# Binding a strand edge on 8-oxo-dGTP diphosphatase

How does a small protein take hold of an exposed β-strand? The strand's backbone offers hydrogen bonds, but water already satisfies them, and the side chains around it are a mix of greasy, aromatic and charged. A binder has to suit all of these at once. That is our problem on 8-oxo-dGTP diphosphatase from Anaerosolibacter. Every structure and binding effect here is predicted by computation, and none is measured.

Our target: MNRVYYVDGGNRKIELHLSKKSELEAYYDGCIVILFKNEKLIMAYHPKRKGWEFPGGKLEPDESIETCGIRESYEETGAVVRKLILLGKFIITTQEKKITSAIFYGEAEVIHPLPVDSEMEKVEEFDGLPENISFDDDIYKLVLTYIMDEMDEKIR

Our starting minibinder, 64 residues long: NEYEEFLKQTGVTKSYLRRLLEYKEEDPDLEVNVIVKDFDEDGKIIRTRIQELSYDDLIELLNQ

Backbone model:
Amino acid sequence: MNRVYYVDGGNRKIELHLSKKSELEAYYDGCIVILFKNEKLIMAYHPKRKGWEFPGGKLEPDESIETCGIRESYEETGAVVRKLILLGKFIITTQEKKITSAIFYGEAEVIHPLPVDSEMEKVEEFDGLPENISFDDDIYKLVLTYIMDEMDEKIR
Amino acid sequence: NEYEEFLKQTGVTKSYLRRLLEYKEEDPDLEVNVIVKDFDEDGKIIRTRIQELSYDDLIELLNQ
């Protein structure tokens, strides 16, 4: 099932596209990785935002979006990810700019200690989203709902 | 009118409704969803909910 969600955050408009047969597009600004290990959510605590988040970040020069997802997962959680599944994208439009990010499902093979120079303070496992999420836009909740509805046995 | 209340609750403009309609025309099986804010008498959000919009819903809103 293909889904589009529209979310009005006031000065931020968010369009979320999810599909089982998502295809890579020509351009992304970055990505997020909805990261799992053994059916647990793997999230990192951002000390400046004072909240939990999935790994993600901006695409670097000459980097593929898949490499970006793998790199950000390691840098922000210590997770070694070998399988990424493209779930879709989100588009954030503000008065000044438009940001397009890929959304991946990722499964950690192993989790190394958090890199010493990481921006994140710590990493934890959760059975479901914790209360204190860094971003107030429901993207994580909507994507996790999609994963549970549409990607149950195939993701395993 | 019905569209004016919808706009208040969702922030979805007519130009965006036309884009959503185009998505539906390209993929009739696409599930189109908007986040609806319900307000109390003081204008505070008392709940948010997901509302699916059918092709006919999109056409009806655009004709308001």

The binder lays its first strand alongside the target's N-terminal strand, while its second helix reaches toward target Y6, E15 and H17. Each variant makes one edit to the best design so far, which we call the template, and is compared with it.

## The second helix and the paired strand

We begin with R19K, in the binder's second helix, and predicted binding is essentially unchanged. Arginine forms a salt bridge with target E15, and so does lysine. Either positive group on a flexible arm seems to serve. We keep the starting template.

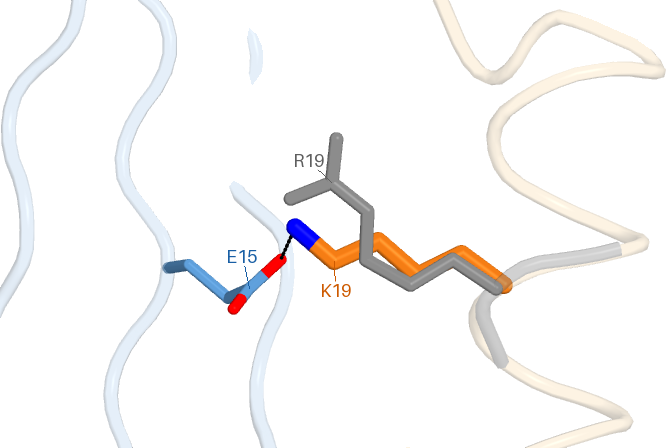
Binder edit R19K beside target E15, with the old side chain in gray, the new one in orange and the target in blue. These views use one predicted model apiece and draw its polar contacts as dashes; some don't hold up in repeat predictions, and the text doesn't count them.

E31Y, on the binder's first strand, is predicted to be severely damaging. The glutamate lies against target M1 and R3 and forms a salt bridge with that arginine, while its backbone pairs with target N2 and V4. With tyrosine, the binder cannot be placed reliably, so we have no new contacts to read. Losing the charge that matches R3 is a plausible cause.

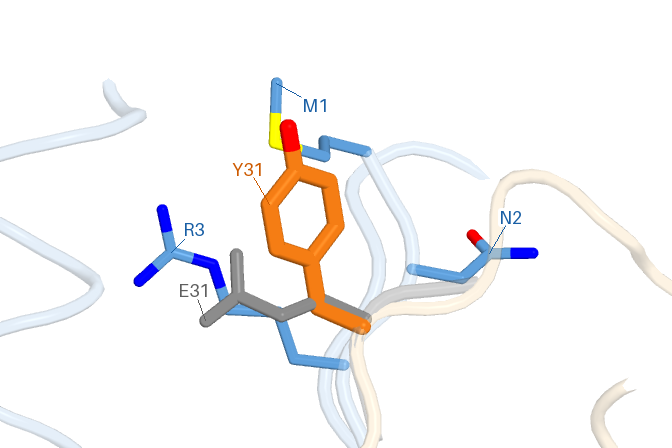
Binder edit E31Y, shown with target M1, N2 and R3.

What about E31L? Predicted binding is again greatly reduced, and no dependable bound arrangement emerges. Leucine is much closer to glutamate in size, which makes bulk alone a poor explanation. Both replacements remove the carboxylate, suggesting that the attraction to target R3 helps anchor this end of the strand. E31 stays.

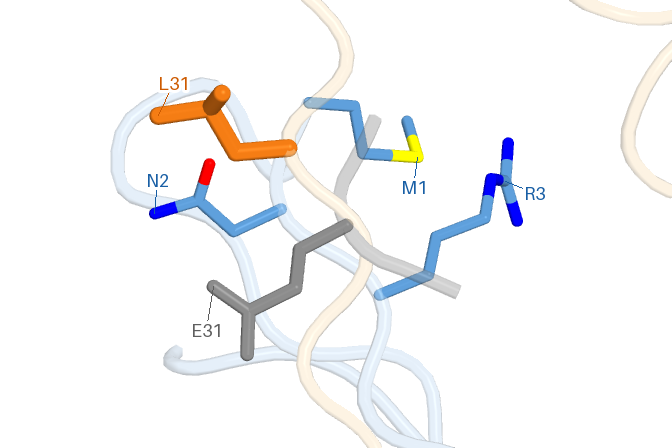
Binder edit E31L, shown with target M1, N2 and R3.

Back in the second helix, L20F is predicted to be strongly beneficial. Leucine only grazes target V4, whereas phenylalanine settles against target Y6. The larger, flat side chain probably fills space that leucine leaves open, covering part of the tyrosine ring and shielding it from water. This variant becomes the template, and we carry F20 forward.

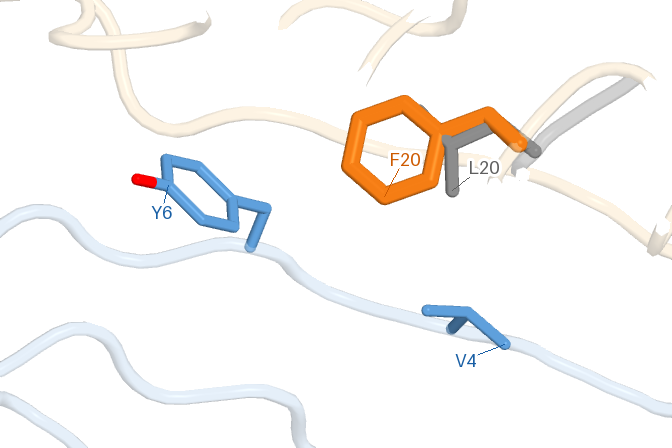
Binder edit L20F, with target V4 and Y6.

On the paired strand, N33V is predicted to be highly deleterious. Valine preserves the backbone pairing with target V4 and Y6 and the contact with target Y5, but cannot make asparagine's side-chain hydrogen bond to the V4 backbone.

The surroundings shift too. Binder Y23, V34 and I35 gain contacts with target V4, Y6 and D8, respectively. Meanwhile, binder G11 loses its hydrogen bond to target Y6, and binder Y16 and Y23 no longer press against target E15. Apparently the gains fail to repay the losses, even though valine generally suits strands. We retain N33.

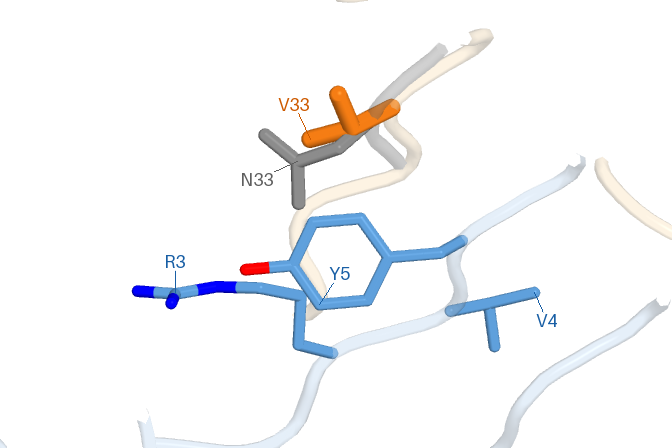
Binder edit N33V, opposite target R3, V4 and Y5.

R19K comes up again, now in the template containing F20, and is predicted to be neutral. The salt bridge to target E15 survives as before, so the neighbouring phenylalanine seems to create no preference between these cations. R19 remains.

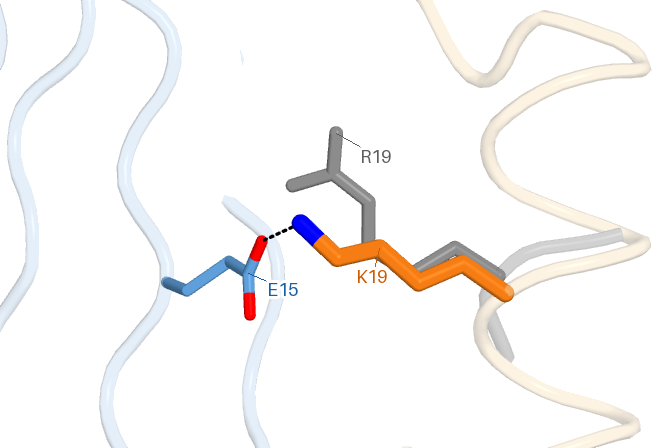
Binder edit R19K, with target E15.

## The loops and the end of the first helix

With L30E, in the loop leading into the binder's first strand, predicted binding is sharply reduced. Leucine nestles against target N2, R3 and V4, but the glutamate variant yields no trustworthy model of the complex. You might expect an acid to suit R3. More likely, this position needs a nonpolar surface, and drawing a carboxylate out of water costs too much. We keep leucine.

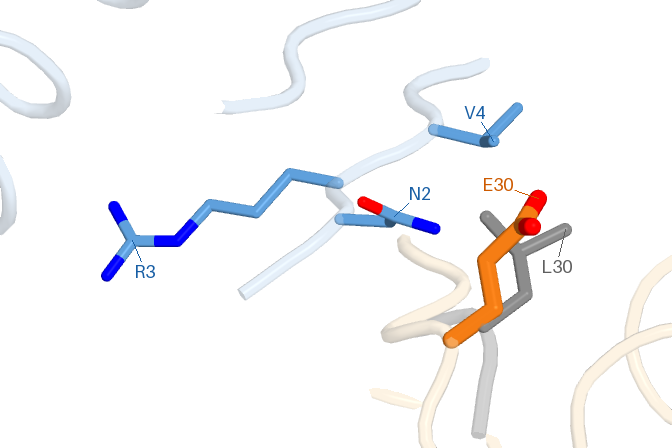
Binder edit L30E, with target N2, R3 and V4.

T10R, at the end of the binder's first helix, is predicted to be very damaging. Threonine makes only glancing contact with target Y6 and D8, yet with arginine the binder's placement becomes uncertain. Such faint contacts do not explain so large an effect. The edit is dropped.

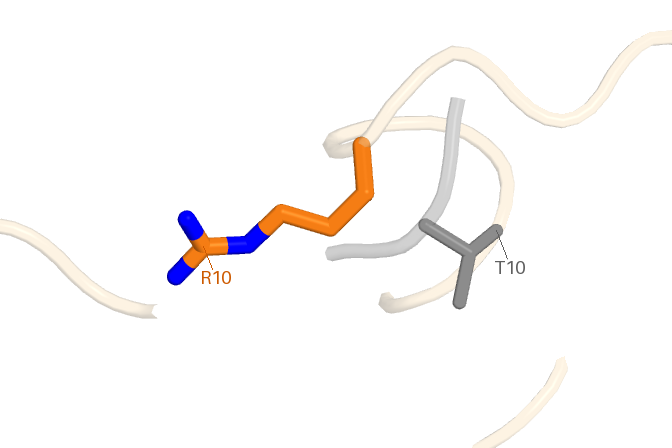
Binder edit T10R, with the variant laid onto the earlier design's pose and no target residue near enough to draw.

Next door, G11F is predicted to be strongly deleterious. In the template, this loop glycine hydrogen-bonds through its backbone to target Y6. Phenylalanine gives up that bond and leans on target D8 instead. Glycine can adopt backbone angles that strain other residues, so a bulky replacement may distort the turn out of the helix. G11 stays.

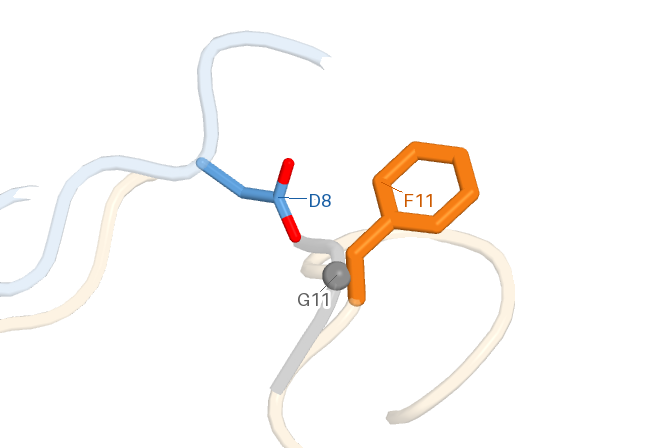
Binder edit G11F, near target D8.

## The middle of the paired strand

For V32I, predicted binding is about the same. Valine just brushes target V4, and isoleucine does no more. The extra carbon appears to find nothing useful to cover, and the template stands.

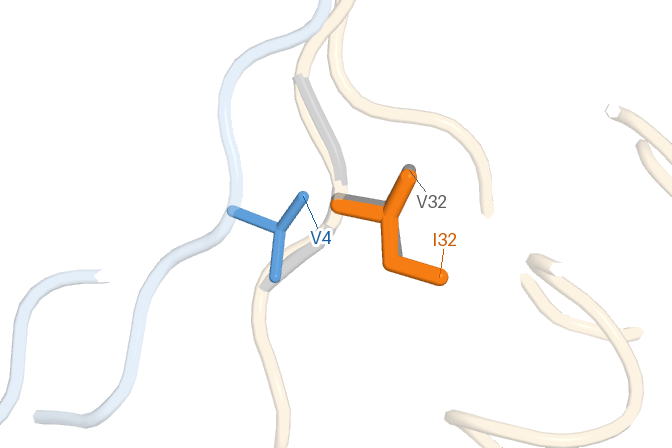
Binder edit V32I, near target V4.

N33F is predicted to be tolerated, with no clear gain or loss. The backbone still pairs with target V4 and Y6. Asparagine's side-chain hydrogen bond disappears, but the ring lies against target R3 as well as Y5. At the same time, binder E31 loses its close packing with R3, and binder I50 loses touch with Y5.

So that hydrogen bond is dispensable in this setting, perhaps because a broad ring compensates in a way valine cannot. With no net advantage, we keep N33.

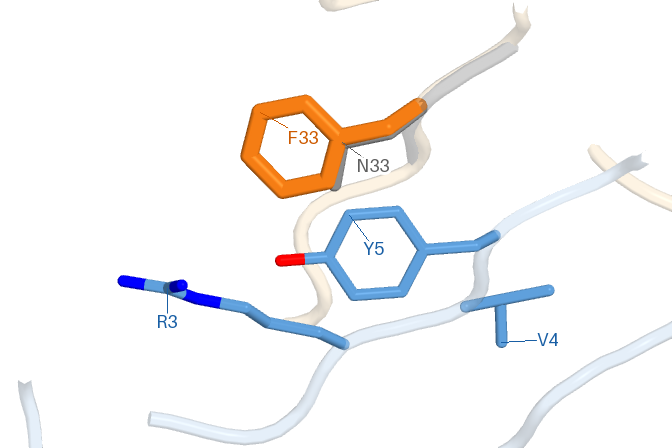
Binder edit N33F, opposite target R3, V4 and Y5.

## The helical face and the strand beside it

Y23R, in the binder's second helix, greatly reduces predicted binding. Tyrosine hydrogen-bonds to target E15 and rests against both E15 and H17. Arginine is left with a hydrogen bond to H17 and forms no salt bridge with E15. The position seems to favor a flat ring with a polar tip, so we retain Y23.

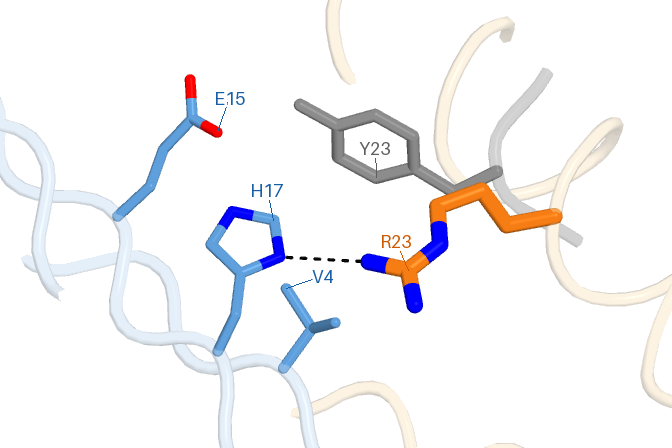
Binder edit Y23R, with target V4, E15 and H17.

Returning to the first helix, T10E is predicted to be severely deleterious. Where threonine hardly meets the target, glutamate brings a negative charge close to target D8. Binder G11 switches its hydrogen bond from target Y6 to K13, and binder N33 loses its side-chain bond to target V4. Binder Y23 shifts its packing from target E15 to V4, and binder V34 meets target Y6.

Repulsion may contribute, but arginine fares badly here too. The reading that fits both is that this spot prefers a small, uncharged residue. T10 stays.

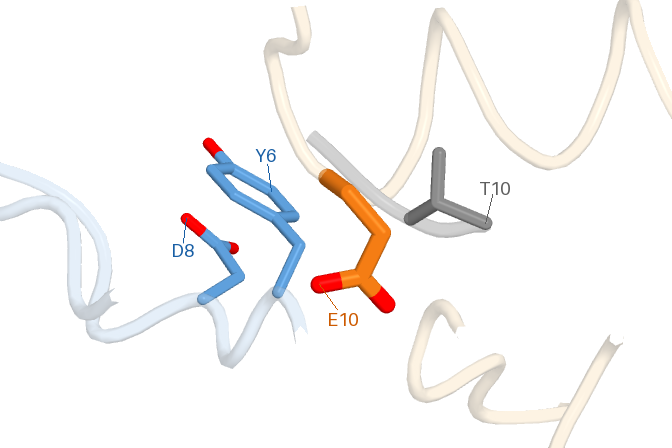
Binder edit T10E, with target Y6 and D8.

L30M leaves predicted binding effectively unchanged. Methionine covers target N2, R3 and V4 as leucine does, and binder Y23 picks up a contact with V4. Set beside L30E, this suggests that nonpolar character matters more here than exact shape. The template keeps leucine.

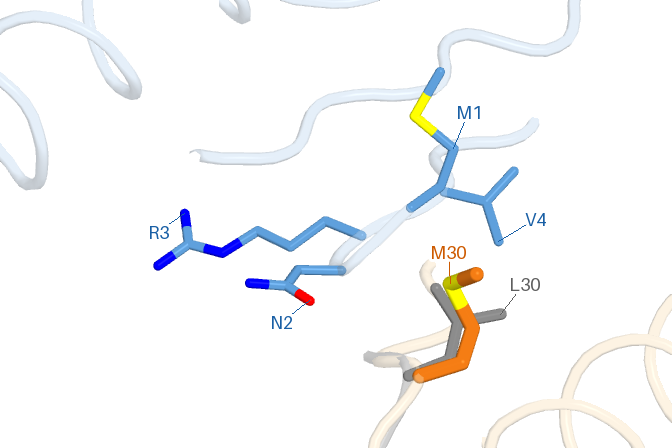
Binder edit L30M, with target M1, N2, R3 and V4.

In the second helix, Y16R is predicted to be advantageous. The template's tyrosine sits against target Y6, K13 and E15. Arginine lets go of K13, maintains contact with Y6 and forms a salt bridge with E15. Its hydrocarbon stem and charged tip plausibly suit a spot between an aromatic ring and an acid.

Elsewhere, binder Y23 gains contact with target V4, and binder G11 loses its hydrogen bond to target Y6, so that bond appears not to be essential. This variant becomes the template.

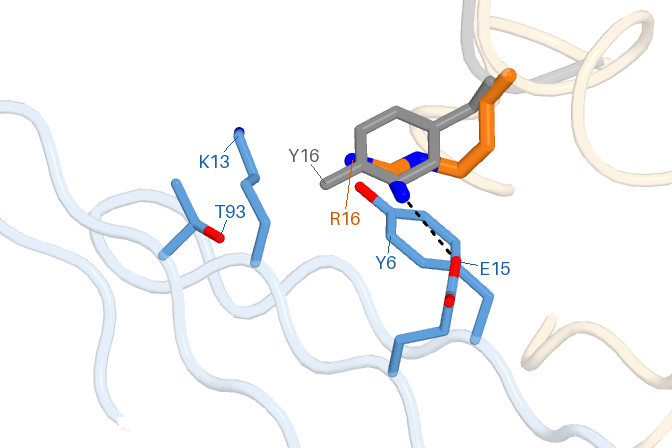
Binder edit Y16R, with target Y6, K13, E15 and T93.

On this template, N33I is predicted to be highly damaging. Isoleucine retains the backbone pairing with target V4 and Y6 and the contact with Y5, but lacks the side-chain hydrogen bond to V4. Binder V34 now touches target Y6, and binder I35 and K37 pair with the backbone of target D8, replacing K37's earlier bond there. Binder I50 parts from target Y5.

Notice that extended strand pairing does not rescue this variant. Valine and isoleucine both branch right beside the backbone, and that shape may fit poorly while offering no substitute for asparagine's bond. We discard the edit.

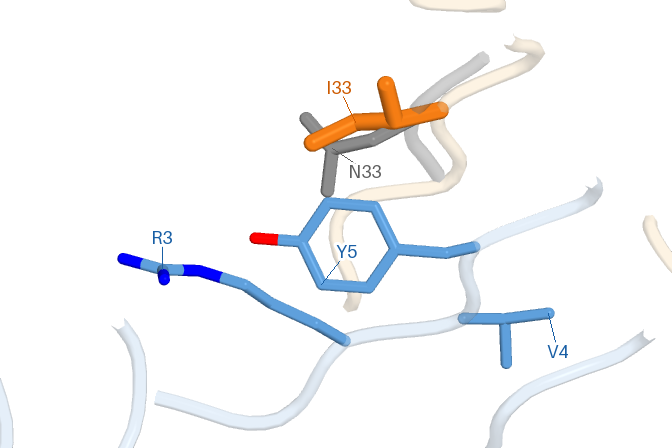
Binder edit N33I, opposite target R3, V4 and Y5.

## The whole interface

The best design carries L20F and Y16R. Its predicted binding is greatly improved over the start, and its interface is modelled with confidence.

Its sequence: NEYEEFLKQTGVTKSRLRRFLEYKEEDPDLEVNVIVKDFDEDGKIIRTRIQELSYDDLIELLNQ

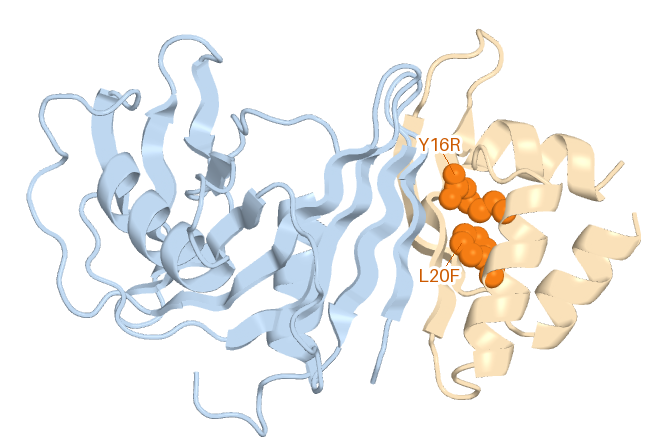
The whole final complex, with the target in pale blue, the binder in pale orange and the side chains that differ from the start as orange spheres.

So what does this target want? The predictions favor a binder strand that pairs with the target's backbone through positions 31, 33 and 35. They favor glutamate at 31, facing target R3, and a nonpolar leucine or methionine at 30. At 33, asparagine or phenylalanine serves. Binder I35 and I50 add hydrophobic contact around target Y5, V7 and L142, although no edit tests them.

On the binder's second helix, the predictions favor phenylalanine at 20 against target Y6, arginine at 16 spanning target Y6 and E15, and tyrosine at 23 against target E15 and H17. Position 19 accepts arginine or lysine.

They disfavor swapping the binder's E31 for a large uncharged residue, or placing an acid at 30, valine or isoleucine at 33, or arginine at 23. Around the end of the first helix, they favor keeping things small, with no long charged side chain at 10 and no bulky ring at 11.